Designing a nanobody against a Rhodococcus thioesterase-domain protein

The target is an acyl-CoA thioesterase domain-containing protein from Rhodococcus: MATPPEFDVWIRLLTDLDFTAQERAAVLLDALPPGLFATLTMPVAIPTIEFTAHFTPEHLTADPRTLSPWYRLRHGTAWATDTLCVDESELFDSTGRLAARARQLRRILS

The starting nanobody, numbered sequentially along its chain: QVQLVESGGGLVQPGRSLRLSCAASGYTFSSPGRAWYRQAPGKQRELVASIWSSGLIVYADSVKGRFTISRDNGKNTVYLQMNSLKPEDTAVYYCNVPYSPYWGQGTQVTVSS

Structure prediction before any mutation:
């Protein structure tokens, strides 16, 4: 098992009327910074180099109008250097079922 | 330069409520968000809640259903309504502009009998 996540949170968007379930999940998967950024001493840009998400079949076909807007997001840094970091995330629907997993490579500009 | 000032902390009994405020002054970004963190003695600072102009709302699992974050755009102020407080909520609470080193000085919340 990987290290405990820096973020274990409930998350939602208030305005997503036109999003599919997949689009909603994708936005939420990209919502949080690496946890290490809580220790910053200056503003830092962290553009995404690569983002990969895998959605469960059930969530890909779900009607977003019938889903709870709340998801649980477990999000942490898998590894980091002075210039790069990789985040890993698991997104669960309100009933505790996995909706998606993601991995994001970011550049740390400073 | 952004200044963040927290207020509303105090000593309360378990089960009671407090409302924290975070007022921003000086240069305010068209910043998309504001966050509350807390730090108990000997522990790492942890995210409690955040609110974003995009409509994104985030809560730590330990506070969801008990705490409510909100904003008053006219006053450039973000609030944290803390209901059903528990001894485990005892910490210094900090306001932060996400992705930046801008933090308030903190306000102490102590929940004990």

All structures and outcomes here are computed, not measured, and may not reflect real binding.

On a budget reserved for better binders, does I57V/Y99F qualify? The nanobody's I57, in CDR2, makes a backbone hydrogen bond with target R12 and rests against L14 and W70. Its Y99, in CDR3, touches target P33 and I46.

Prediction: It doesn't; binding is about flat, and the starting design remains the current lead. V57 keeps the bond and trades W70 for packing against R12, while F99 meets target L32, P33 and F37. These conservative substitutions seem to exchange comparable contacts.

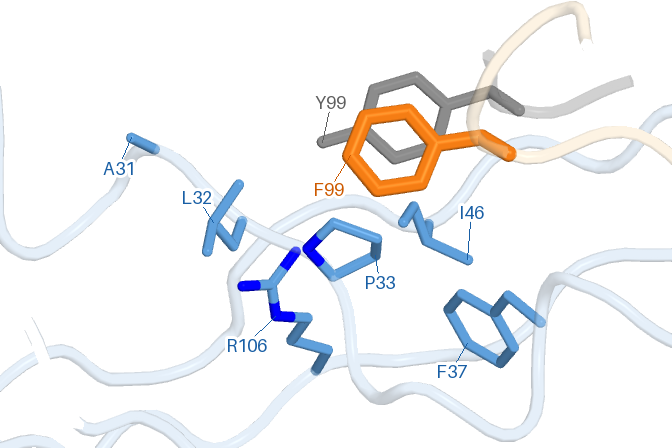
Y99F near target L32, P33, F37 and I46, with the old side chain gray, the new one orange and target residues blue. In every panel, a dashed line is a polar contact in that particular model; the description keeps to bonds found in a majority of the models.

Would dropping I57W/V58L mean missing a better binder? I57 lies against target L14 and W70, and its CDR2 neighbor V58 against target V9 and I11.

Prediction: No, drop it; binding declines sharply. The model cannot place this design reliably, so there are no contacts to interpret. Two larger side chains may crowd the pairing with the target's strand.

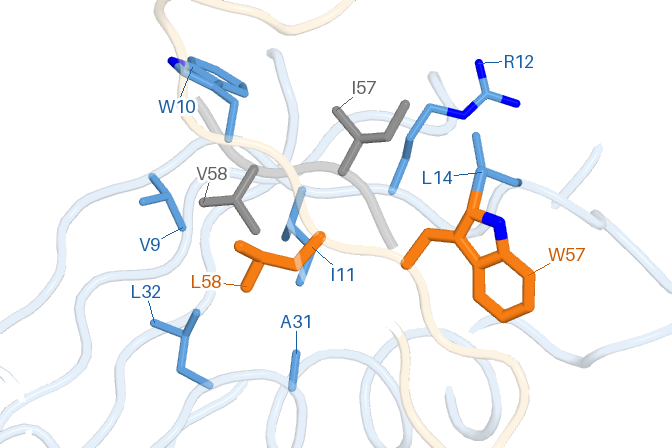
I57W/V58L near target V9, I11, R12 and L14.

Does G55L/V58A improve recognition of the target? G55, in CDR2, hydrogen-bonds to target L14 through the backbone, and V58 touches V9 and I11.

Prediction: No; recognition is essentially unaffected. L55 keeps the bond, A58 still reaches both partners, and nanobody I57 adds contact with target R12. A backbone bond needs no particular side chain, which may explain the tolerance at 55.

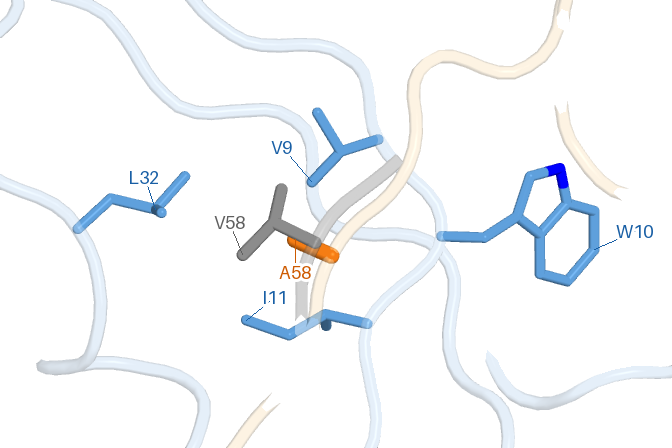
V58A beside target V9 and I11.

Does G55I/L56I improve binding, or is it a liability? G55 supplies the bond to target L14, while L56, also in CDR2, sits on a hydrophobic patch of target I11, L13 and A31.

Prediction: Neither; it's roughly neutral. Both isoleucines keep their predecessors' contacts. The patch seems to accept either leucine or its similarly greasy isomer.

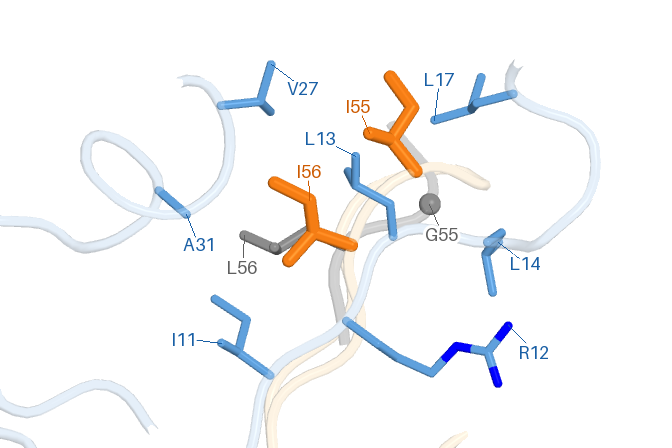
G55I/L56I near target I11, L13, L14 and A31.

What does S100W/P101T do to binding? In CDR3, S100 only grazes target P43, while P101 lies against the target loop at T41, M42 and P43.

Prediction: Binding becomes weaker. W100 finds no consistent partner, and T101 keeps M42 and P43 but loses T41. The added bulk apparently buys no packing, though either substitution could be responsible.

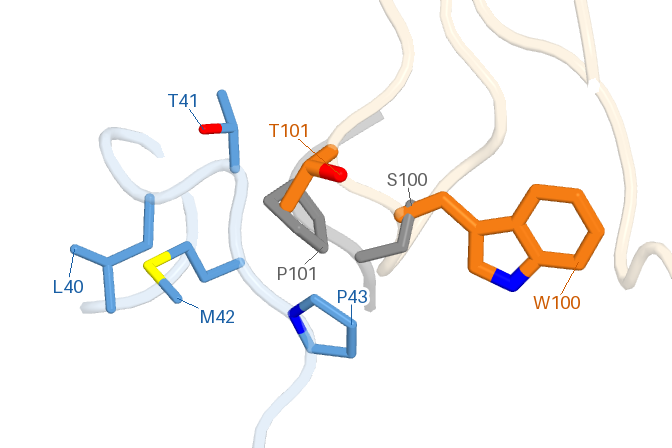
S100W/P101T beside target T41, M42 and P43.

If only improvements make the budget, does I57M/V58I qualify? I57 bonds to the backbone of target R12 and touches L14 and W70; V58 touches V9 and I11.

Prediction: It doesn't; binding goes down. M57 keeps the bond and L14 but loses W70, and I58 gains no partners. Valine at 57 also lost W70 without evident harm, so methionine's flexibility or the extra bulk at 58 is a likelier cause.

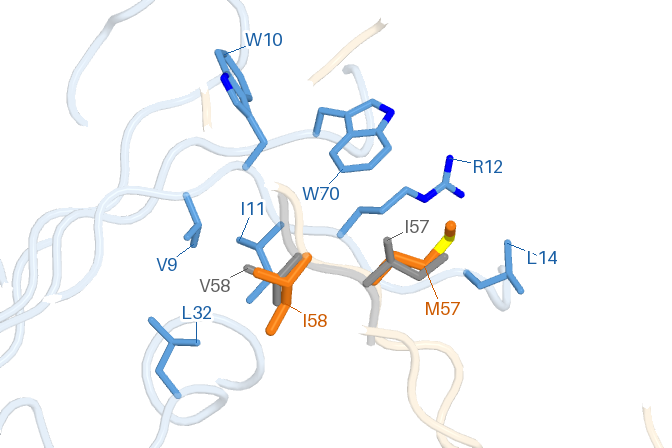
I57M/V58I near target V9, I11, L14 and W70.

Would leaving S54G/V58L off the panel sacrifice a better binder? S54, in CDR2, brushes target L13 and T15, and V58 rests on V9 and I11.

Prediction: No; binding declines. G54 has no lasting contact, although L58 additionally reaches target L32 and nanobody I57 picks up R12. These gains don't explain the decline; glycine may loosen the loop, or leucine may fit poorly.

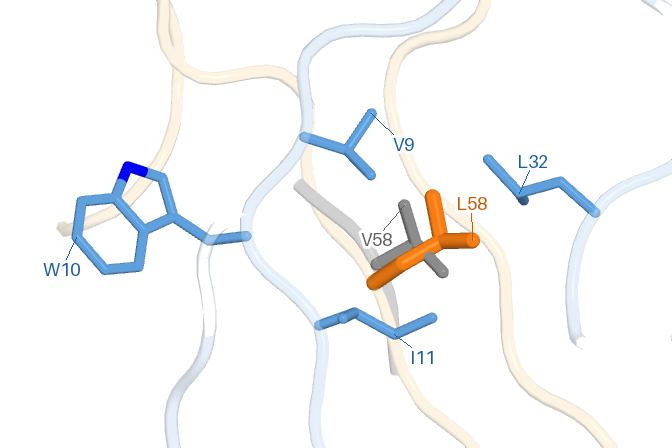
V58L among target V9, I11 and L32.

Does G55I/Y99W confer better recognition? G55 makes the backbone bond with target L14, and Y99 touches target P33 and I46.

Prediction: Yes, recognition improves, and this becomes the current lead. I55 keeps the bond, while W99 leaves I46 and spreads across target L32, P33, P34, F37 and R106. Nanobody W103 gains target A38 and I57 gains R12, though L56 loses L13. Tryptophan's broad ring plausibly suits this largely nonpolar surface. G55I was in a neutral design earlier, which points toward W99 without isolating it.

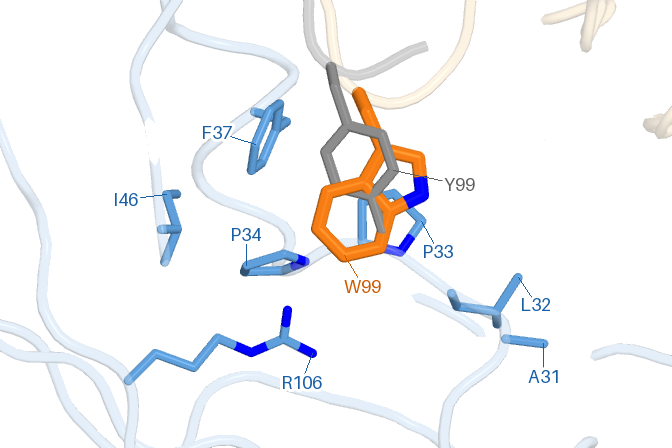
Y99W among target L32, P33, P34, F37 and R106.

Is I55V/L56R an improvement or a liability? In the current lead, I55 bonds to the backbone of target L14, and L56 touches I11 and A31.

Prediction: It's a serious liability. No dependable binding arrangement emerges. Position 55 has accommodated several side chains, so suspicion falls on placing a charged arginine against a hydrophobic patch.

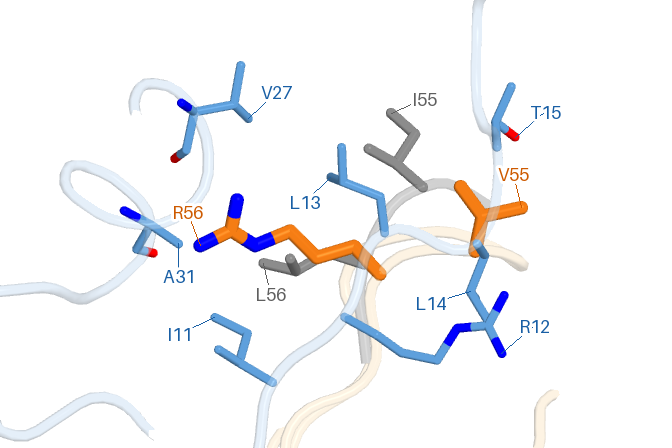
I55V/L56R, overlaid on the earlier design's pose, near target I11, L14 and A31.

What consequence does V58A/P101G have for binding? V58 contacts target V9 and I11, and P101 contacts target T41, M42 and P43.

Prediction: Binding becomes stronger, making this the current lead, with I55 and W99 carried along. A58 touches only I11, and G101 just skims L40, T41 and M42. Elsewhere, nanobody L56 regains target L13, P98 meets P33 and Y102 meets P43, while L47 loses F7 and W99 loses R106. Smaller residues may let their neighbors settle against the target, but neither substitution can take sole credit.

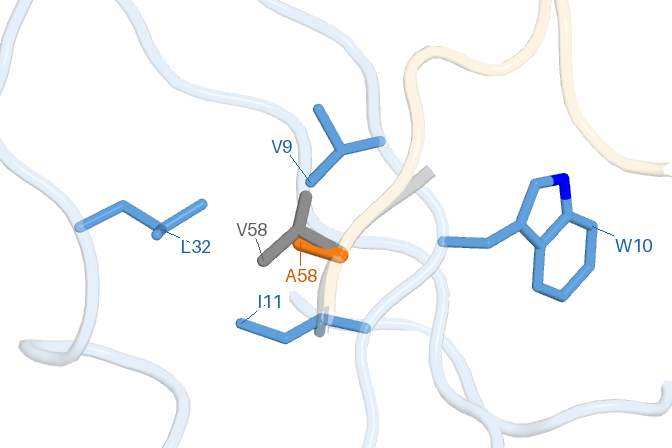
V58A near target V9 and I11.

Does L56N/G101D earn a place in a budget for stronger binders? L56 rests on target I11 and L13, while G101 sits lightly against the L40 to M42 loop.

Prediction: It doesn't; binding drops steeply. N56 keeps both partners and D101 touches T41, but nanobody D61 loses its backbone bond to target D8, Y37 loses A38, and P98 loses P33. Nanobody L47 and A58 regain F7 and V9, suggesting a shifted fit. Polar groups may be costly to bury at these sites.

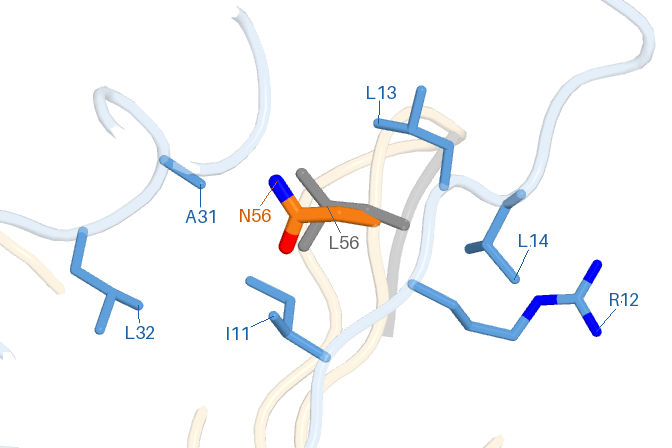
L56N beside target I11 and L13.

Would skipping I57Q/S100M mean overlooking a better binder? I57 now lies against target R12 and L14, besides bonding to R12's backbone. S100 grazes target M42 and P43.

Prediction: No, skip it; binding declines sharply. Q57 keeps the bond and L14 but stops packing against R12, and M100 contacts P43. The nanobody again loses D61's bond to target D8 and P98's contact with P33. A compact hydrophobic residue may brace position 57 better, though M100 could also contribute.

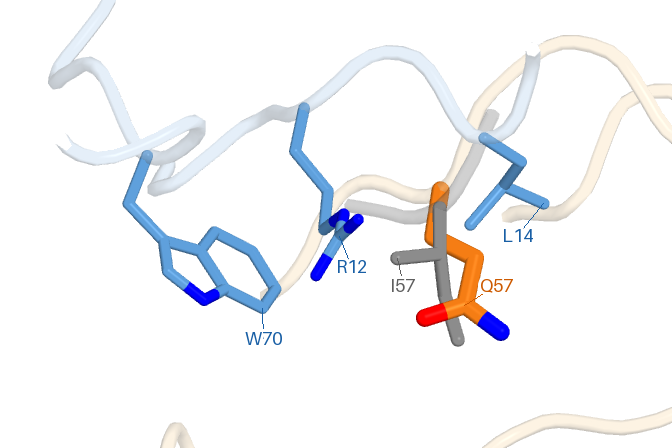
I57Q near target R12, L14 and W70.

Is the target better recognized with I55L/P98E? I55 provides the backbone bond to target L14, and P98, in CDR3, leans on target P33.

Prediction: No, recognition worsens. Both contacts survive, so they don't explain the result. Leucine at 55 appeared in a neutral design, hinting that the cost comes from exchanging rigid proline for a flexible, charged glutamate.

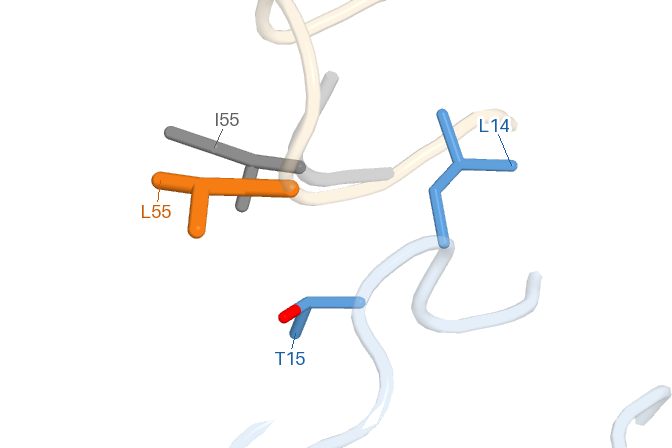
I55L beside target L14 and T15.

Does I55L/S100E help binding, or is it a liability? I55 bonds to target L14, and S100 makes glancing contact with target M42 and P43.

Prediction: It's a major liability. L55 keeps the bond and E100 remains peripheral, yet nanobody D61 loses its bond to target D8, Y37 loses A38, and P98 loses P33. A larger, charged residue beside W99 may disturb CDR3, although L55 cannot be cleared.

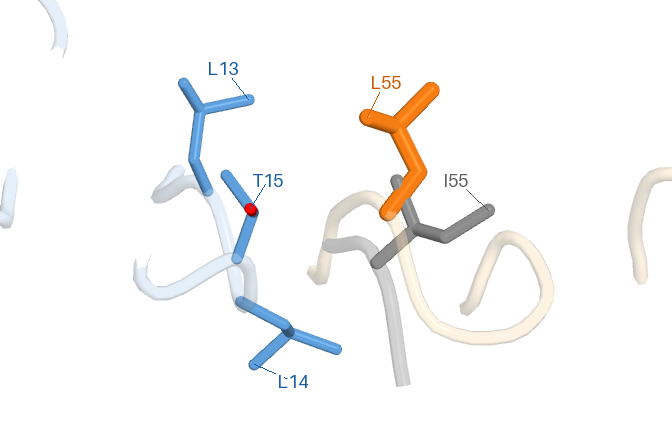
I55L near target L13, L14 and T15.

How does I57S/S100L affect binding? I57 covers target R12 and L14, while S100 sits at the edge of M42 and P43.

Prediction: Binding becomes much weaker, and the model settles on no trustworthy complex. Serine would remove most of the nonpolar surface at 57, and leucine again enlarges position 100. Either could matter.

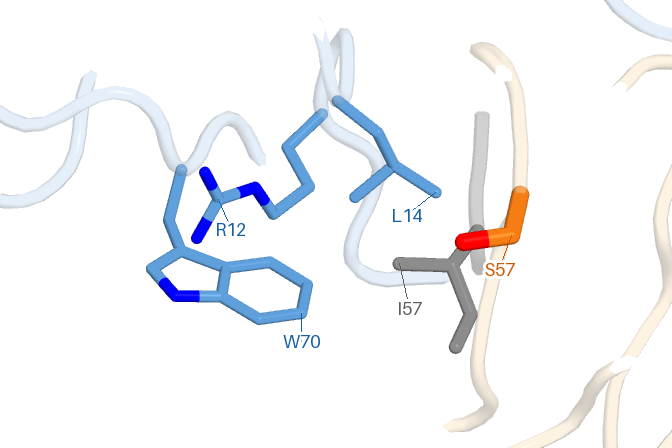
I57S near target R12, L14 and W70.

With funds only for improved binding, does L56I/I57E qualify? L56 touches target I11 and L13, and I57 touches R12 and L14 alongside its backbone bond.

Prediction: It doesn't; binding falls a long way. I56 adds target V27 and A31, and E57 adds W70 and a salt bridge with R12, but nanobody D61 loses its bond to target D8. L56I was tolerated in an earlier pairing, so glutamate is the likelier problem. Its salt bridge may not repay the cost of removing water from the charge.

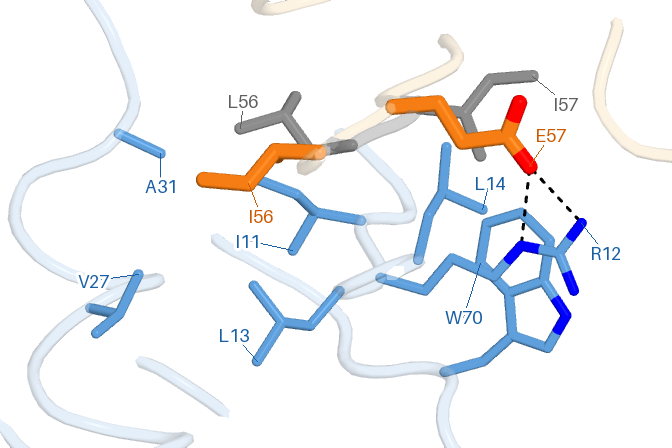
L56I/I57E near target I11, L13, R12, L14 and W70.

The best design overall is G55I/V58A/Y99W/P101G, predicted to bind far better than the start, with a confidently modelled interface: QVQLVESGGGLVQPGRSLRLSCAASGYTFSSPGRAWYRQAPGKQRELVASIWSSILIAYADSVKGRFTISRDNGKNTVYLQMNSLKPEDTAVYYCNVPWSGYWGQGTQVTVSS

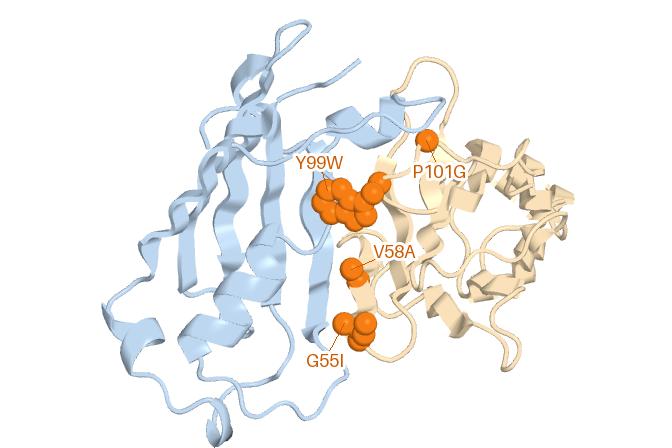
The whole final complex, with the target pale blue, the nanobody pale orange and side chains that differ from the start as orange spheres.

The predictions favor a nanobody that pairs along the target's strand, with backbone bonds from I55, I57, Y59 and D61 to target L14, R12, W10 and D8. Nanobody Y59 and K64 also rest against target W70, and D61 forms a salt bridge with R72. Position 55 is fairly permissive, while 56 and 57 do best with aliphatic residues: leucine or isoleucine at 56, isoleucine or valine at 57. Position 58 favors something small, such as alanine.

In CDR3, the predictions favor a broad aromatic at 99, with tryptophan covering target L32, P33, P34 and F37, flanked by P98, S100 and G101. Nearby, nanobody Y102 meets target P43, and framework Y37 and W103 meet A38.

The changes to avoid are polar or charged residues at 56 and 57, larger side chains at 57, 58 and 100, and acidic residues at 98, 100 and 101. Each accompanied weaker predicted binding, though always with a second substitution that may share the blame.